A phenylalanine on a helix of the target sits in the middle of this binding site, with hydrophobic strand residues nearby and charged and polar side chains around them. The target is the protein component of ribonuclease P from Clostridia, and the binder is a 78-residue minibinder. All structures and outcomes here are computed, and none is an experimental measurement.

Target: MKNALKREKDFNYVFNKGKRVGCRTLTMVYAKSNELKVGFCVSKKHGKAVKRNYVKRVLRSAFHEYSKTLGDYYIAFIPKIRDTYCLKEISKDMQYLFSKENLFK

Starting binder: QYDEDDIVIAYLAYIAEMLDSGEIDEDKAISMLKEALRNYKNAKDWEEIIKELGLSEKQQRLMIKLLKKAIKELKKEQ

This is the structural model for those sequences.
């Protein structure tokens, strides 16, 4: 994924300097930057490998709906622990967080 | 409302992954742990969180060792 938040320095910047907000399905940490990058923090607490890959795909699909409309931020999403992860619900929660924090261009 | 434990879980898992890949060394990991401890003061039971990350026994012991060293270094700075 070309918008991936992968560099250790960038990840540390977000986690140490970023603003923390949450809603029903997601915790989001974000900081202003010179480009848009996103990370999806899915751990073994979310399930086995197949489940984790599914959760990551849902998060990527939801984020993609907004990526061209967002400003320059480093963003990390941490999904809450749930039995199921619905694209529609996640997308709605992402839009809520982006609107609340004024992240749209 | 966000949960600091969720964020600490994510960051500790990231540090462990970076150590395993060799992208960071132990000194860098200690520095990252120190900064996280300063920023997430309301997260509790960091050692228990590490035990729940699903790491190998060897990696779990390393992470706990580094955490304790980071805590000790922070106390000296006060």
């Amino acid at each position: 994924m070309k918008n991936a938040l992968k560099r250790e320095k960038d990840f540390n910047y977000v986690f140490n300097k970023g603003k923390r907000v949450g809603c029903r399905t997601l915790t989001m940490v974000y900081a202003k930057s010179n480009e848009l990058k996103v990370g999806f923090c899915v751990s073994k607490k979310h399930g086995k490998a197949v489940k984790r890959n599914y959760v990551k795909r849902v998060l990527r699909s939801a984020f993609h709906e907004y990526s061209k409309t967002l400003g320059d931020y480093y963003i990390a999403f941490i999904p809450k622990i749930r039995d199921t992860y619905c694209l529609k619900e996640i997308s709605k929660d992402m839009q809520y967080l982006f609107s609340k924090e004024n992240l749209f261009k | 409302q966000y949960d600091e434990d969720d964020i600490v879980i994510a960051y500790l898992a990231y540090i462990a992954e970076m150590l395993d890949s060799g992208e960071i060394d132990e000194d860098k990991a200690i520095s990252m742990l120190k900064e996280a401890l300063r920023n997430y003061k309301n997260a509790k039971d960091w050692e228990e969180i590490i035990k729940e990350l699903g790491l190998s026994e060897k990696q779990q012991r390393l992470m706990i060792k580094l955490l304790k060293k980071a805590i000790k270094e922070l106390k000296k700075e006060q």

That phenylalanine is the target's F15, and the binder's first helix lies across it. Each variant is made from the best design so far, the incumbent, and compared with it. Edited positions always belong to the binder.

What comes of Q to N at position 1, E to D at position 4 and G to Q at position 54? Q1 and G54 make backbone hydrogen bonds to the target's G22 and K44, respectively, and E4 grazes its R20.

Result: The calculation has no clear preference, so the incumbent stays. D4 forms a salt bridge with R20 while both backbone bonds disappear, and these changes may cancel.

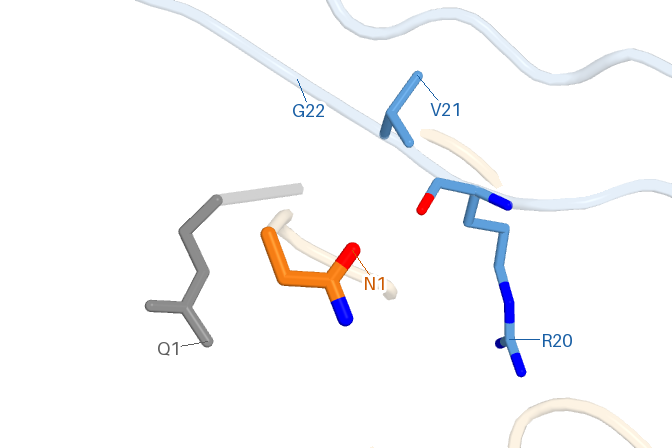
Q to N at position 1 near the target's R20, V21 and G22, with the old side chain gray, the new one orange and target residues blue. Dashes in these pictures mark polar contacts in a single prediction; some don't hold up in repeat predictions, and the text doesn't count them.

How about M to Q at position 32, N to Y at position 39 and G to Y at position 54? M32 rests against the target's N12, while N39 and G54 hydrogen-bond to its N16 and K44, respectively.

Result: The variant scores far below the incumbent and has no reliable placement. Bulky tyrosines may disturb those bonds, but no single edit can be blamed.

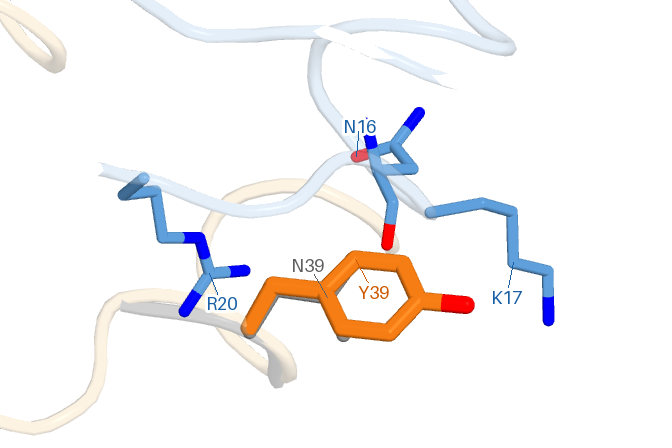
N to Y at position 39, overlaid on the earlier pose, near the target's N16, K17 and R20.

What happens with E to Q at position 52, in the third helix? E52 forms a salt bridge with the target's K45.

Result: The score holds level, and E52 stays. Q52 hydrogen-bonds to K45, suggesting that a neutral polar partner suffices.

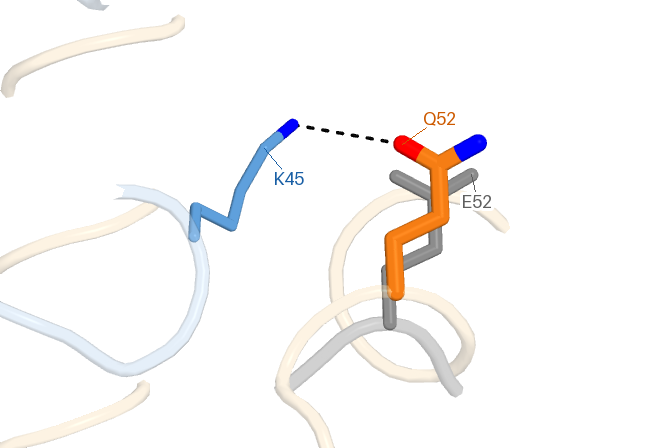
E to Q at position 52 beside the target's K45.

And L to D at position 53? L53 only brushes the target's K44.

Result: The calculation strongly disfavors it and cannot settle on a pose. With so little target contact to lose, the leucine may matter for the binder's own fold.

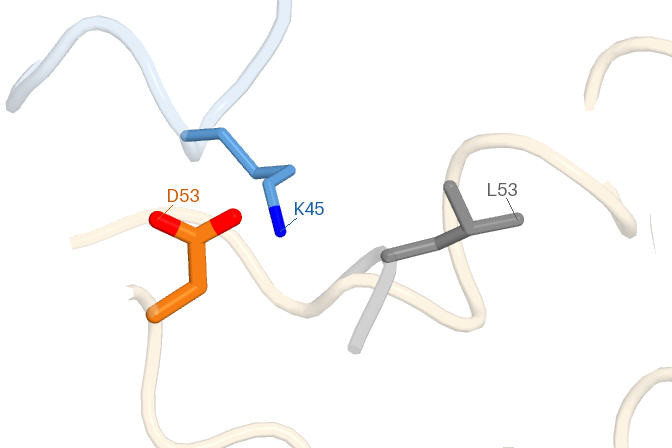
L to D at position 53, overlaid on the earlier pose, near the target's K45.

What does E to A at position 4 do? E4, in the first helix, lightly touches the target's R20.

Result: The variant scores below the incumbent, and its placement is uncertain. An acid may help near this arginine, though so faint a contact explains little.

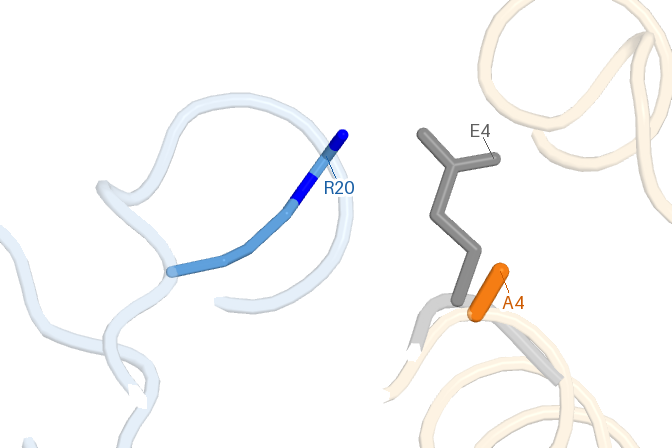
E to A at position 4 near the target's R20.

What follows from I to D at position 24, A to S at position 36 and N to Y at position 39? I24 lies against the target's E8, A36 skims its N16, and N39 hydrogen-bonds to N16.

Result: The modelled interface deteriorates sharply, leaving no dependable pose. D24 could repel E8, and Y39 recurs from an earlier poor variant, but neither is tested alone.

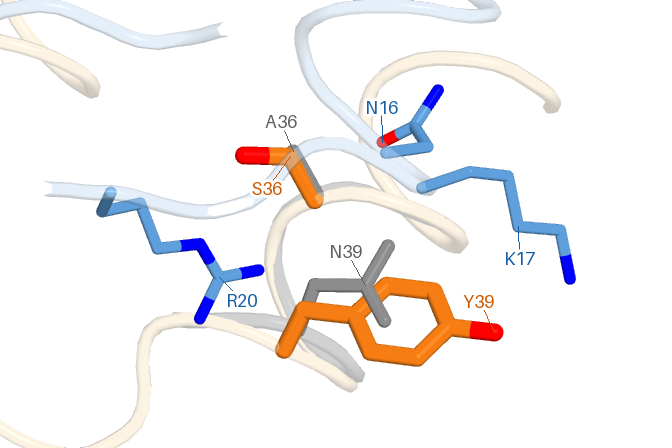
N to Y at position 39 and A to S at position 36, overlaid on the earlier pose, near the target's N16, K17 and R20.

How does L to F at position 53 fare? The leucine has only its marginal contact with the target's K44.

Result: This is computed to be highly unfavorable, with no trustworthy pose. Since both an acid and an aromatic ring do badly, leucine's shape may matter as well as its hydrophobicity.

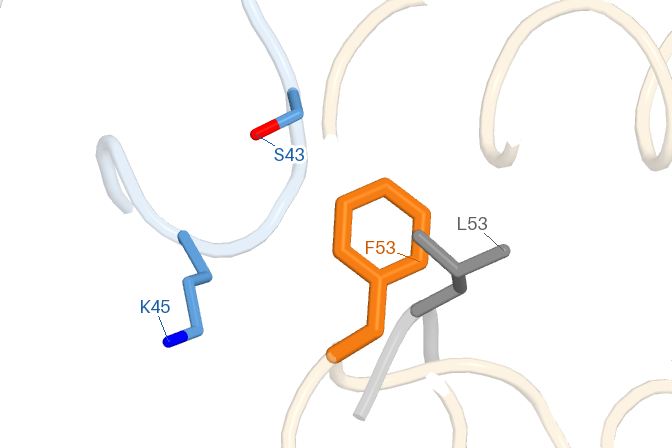
L to F at position 53 near the target's S43 and K45.

What about D to E at position 6, in the first helix? D6 scarcely reaches the target's T27, I78 and K80.

Result: The modelled interface improves, and this becomes the incumbent. E6 hydrogen-bonds to T27 and lies against K80, probably thanks to its extra methylene. The binder's Q1 also gains a backbone bond to K80, and its Y2 meets T27.

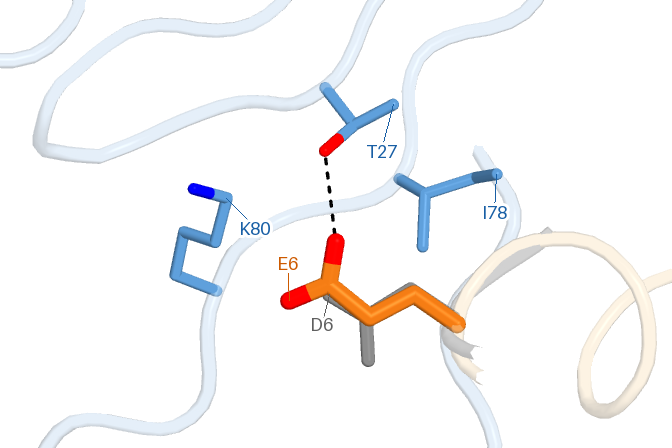
D to E at position 6 with the target's T27, I78 and K80.

What comes of Y to Q at position 2, E to Q at position 6 and I to N at position 7? Y2 touches the target's R20, V21 and T27, E6 engages its T27 and K80, and I7 nestles among its F15, R20, T27, V29 and I78.

Result: The variant falls far below the incumbent and cannot be placed reliably. A polar asparagine in a hydrophobic patch is a plausible cause, though the other edits may contribute.

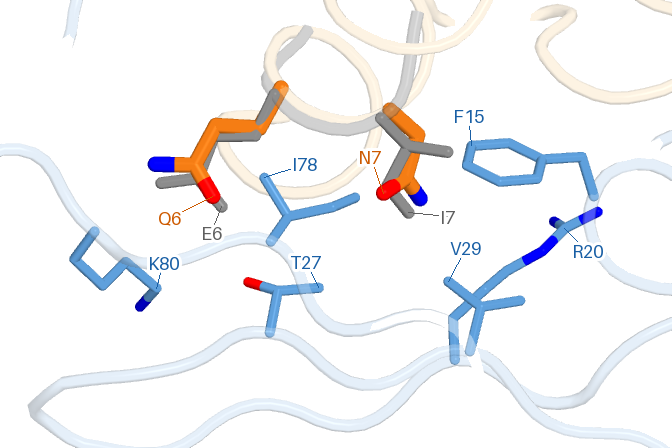
I to N at position 7 and E to Q at position 6, overlaid on the earlier pose, near the target's F15, V29, I78 and K80.

And I to V at position 7? I7 spans the target's F15, V29 and I78, reaching R20 and T27 too.

Result: The calculation favors the edit, and it is kept. V7 retains only F15, V29 and I78, while the binder's E6 gains a salt bridge to K80. The recent Q1 and Y2 contacts lapse, as does a hydrogen bond from the binder's Y14 to the target's E8 backbone. A smaller hydrophobe may seat the helix better.

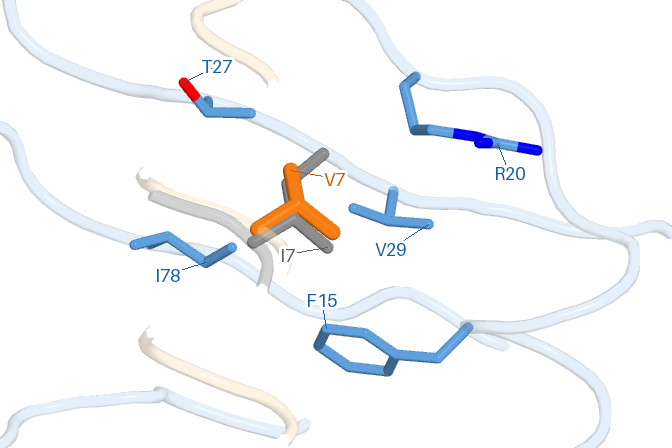
I to V at position 7 among the target's F15, R20, T27, V29 and I78.

What happens with Y to F at position 14? Y14 leans on the target's E8 and F11.

Result: The score is essentially unchanged, and the edit is not adopted. F14 keeps the same partners, so the hydroxyl seems dispensable.

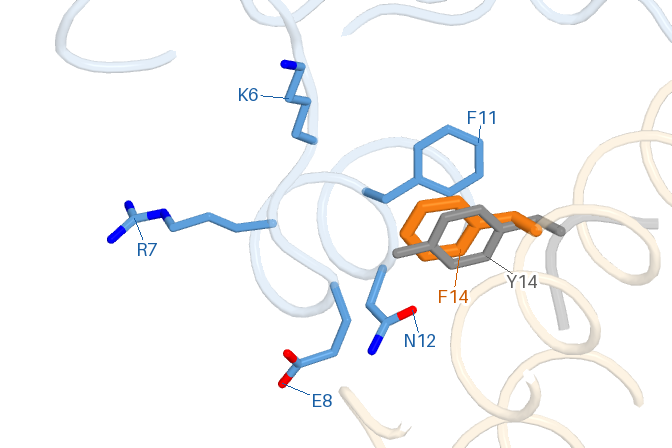
Y to F at position 14 near the target's E8 and F11.

How about Y to T at position 11? Y11 lies against the target's F11, N12 and F15 and hydrogen-bonds to its N12 and N16.

Result: The edit is heavily disfavored by the calculation, and no clear pose emerges. Threonine is probably too short to replace either the ring's packing or its hydroxyl's bonds.

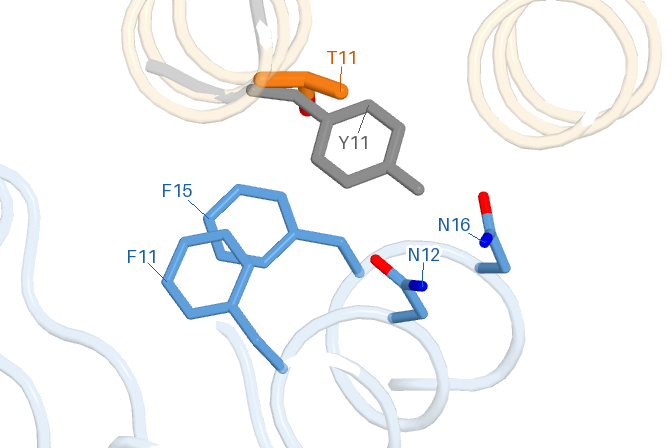
Y to T at position 11, overlaid on the earlier pose, with the target's F11, N12, F15 and N16.

What follows from Q to N at position 1, Y to F at position 14 and E to R at position 17? Q1 now just grazes the target's G22, Y14 touches its E8 and F11, and E17 has no lasting target contact.

Result: The variant scores above the incumbent, and all three edits carry forward. N1 makes a backbone hydrogen bond with G22, F14 keeps the same partners, and the binder's Y2 regains T27. R17 has no steady partner, and the source of the gain cannot be isolated.

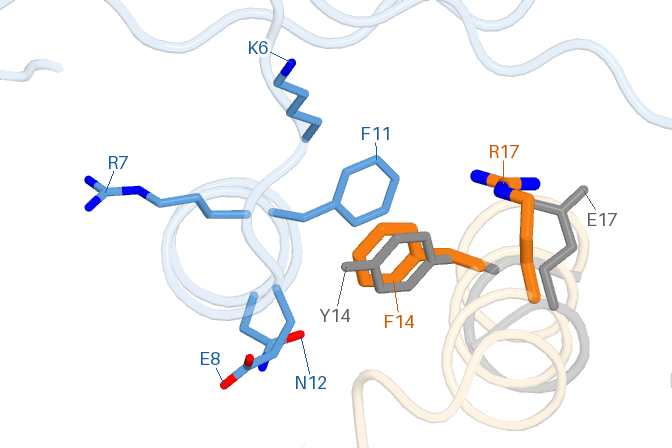
Y to F at position 14 and E to R at position 17 near the target's R7, E8 and F11.

What does M to I at position 32 do? M32, in the second helix, rests on the target's N12.

Result: The edit is computed to be favorable and joins the incumbent. I32 touches both E8 and N12, perhaps because its branched shape fits more snugly. The binder's Y11 now also presses against the target's N16, although N39 loses its bond to that residue's backbone.

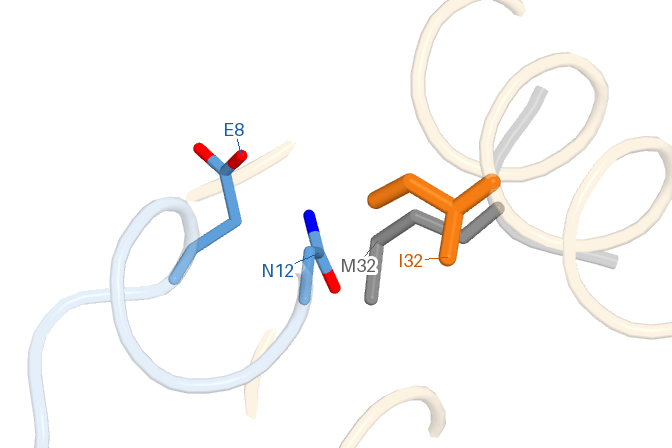
M to I at position 32 with the target's E8 and N12.

And Q to N at position 59? Q59, in the fourth helix, has no persistent target contact.

Result: The calculation is indifferent, and Q59 remains. N59 likewise finds no target partner.

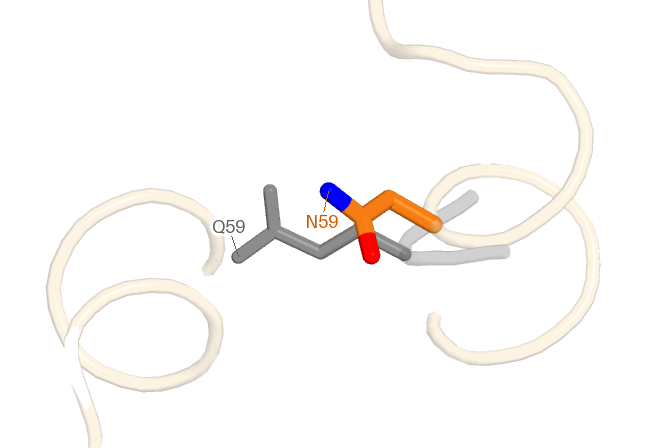
Q to N at position 59, with no target residue close enough to draw.

How does Y to R at position 40 fare? Y40, in a loop, lies against the target's F15 and R20 and hydrogen-bonds to R20 and the F15 backbone.

Result: The modelled interface deteriorates. R40 keeps the backbone bond but loses the ring's packing and brings positive charge close to R20, a likely penalty. The binder's Y11 and E35 also lose the target's N16, and new R20 contacts from its E4 and V7 do not compensate.

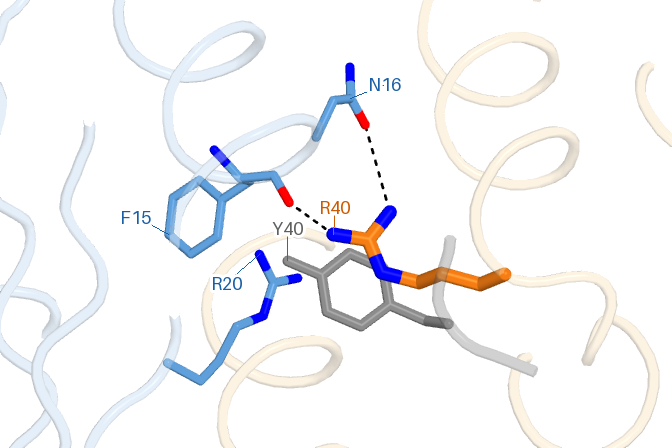
Y to R at position 40 with the target's F15, N16 and R20.

What about K to R at position 28? K28, in the second helix, forms a salt bridge with the target's E8.

Result: The two score about equally, and K28 stays. R28 preserves the bridge, so either positive side chain seems to serve.

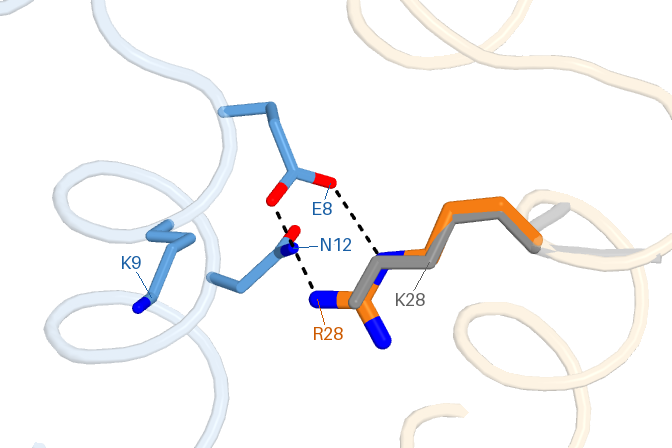
K to R at position 28 near the target's E8, K9 and N12.

What happens with A to L at position 36? A36 makes only glancing contact with the target's N16.

Result: The calculation disfavors it. L36 still only skims N16, and the binder's N1, Y2 and V7 gain contacts elsewhere, so the contacts do not explain the decline. The added bulk may strain the binder's own packing.

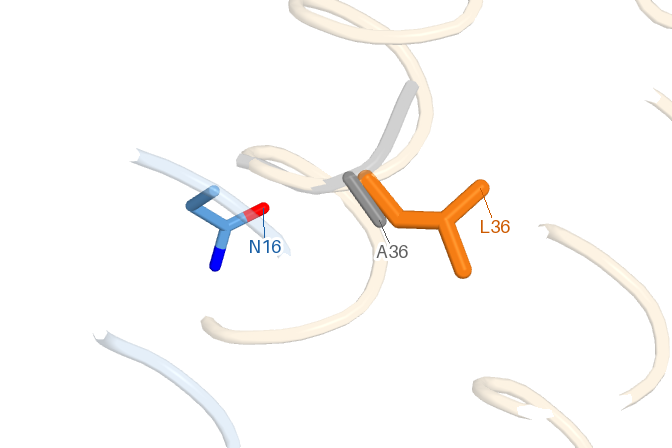
A to L at position 36 near the target's N16.

The best design overall carries N1, E6, V7, F14, R17 and I32. It scores far above the start, and its predicted interface is confident.

Final binder: NYDEDEVVIAYLAFIARMLDSGEIDEDKAISILKEALRNYKNAKDWEEIIKELGLSEKQQRLMIKLLKKAIKELKKEQ

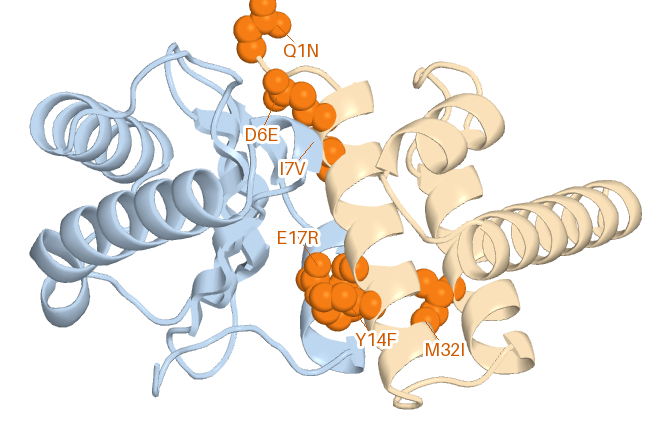
The final complex, with the target pale blue, the binder pale orange and side chains that differ from the start as orange spheres.

For this target, the predictions favor compact hydrophobic side chains, the binder's V7 and A10, against the target's F15 and nearby strand residues. Binder tyrosines at positions 11 and 40 add ring packing on F15 and hydrogen bonds to the target's N12, N16 and R20. Position 14 accepts either F or Y against the target's F11, and position 32 prefers isoleucine to methionine.

Around this core, the calculation favors glutamate at binder position 6, long enough to reach the target's T27 and K80. It accepts K or R at position 28 opposite the target's E8, and E or Q at position 52 opposite its K45. It disfavors shrinking Y11, placing arginine at position 40 beside the target's R20, trimming E4 to alanine, enlarging A36 to leucine, and replacing L53 with D or F. Asparagine at position 7 and tyrosine at position 39 also warrant caution, though each appears only alongside other edits.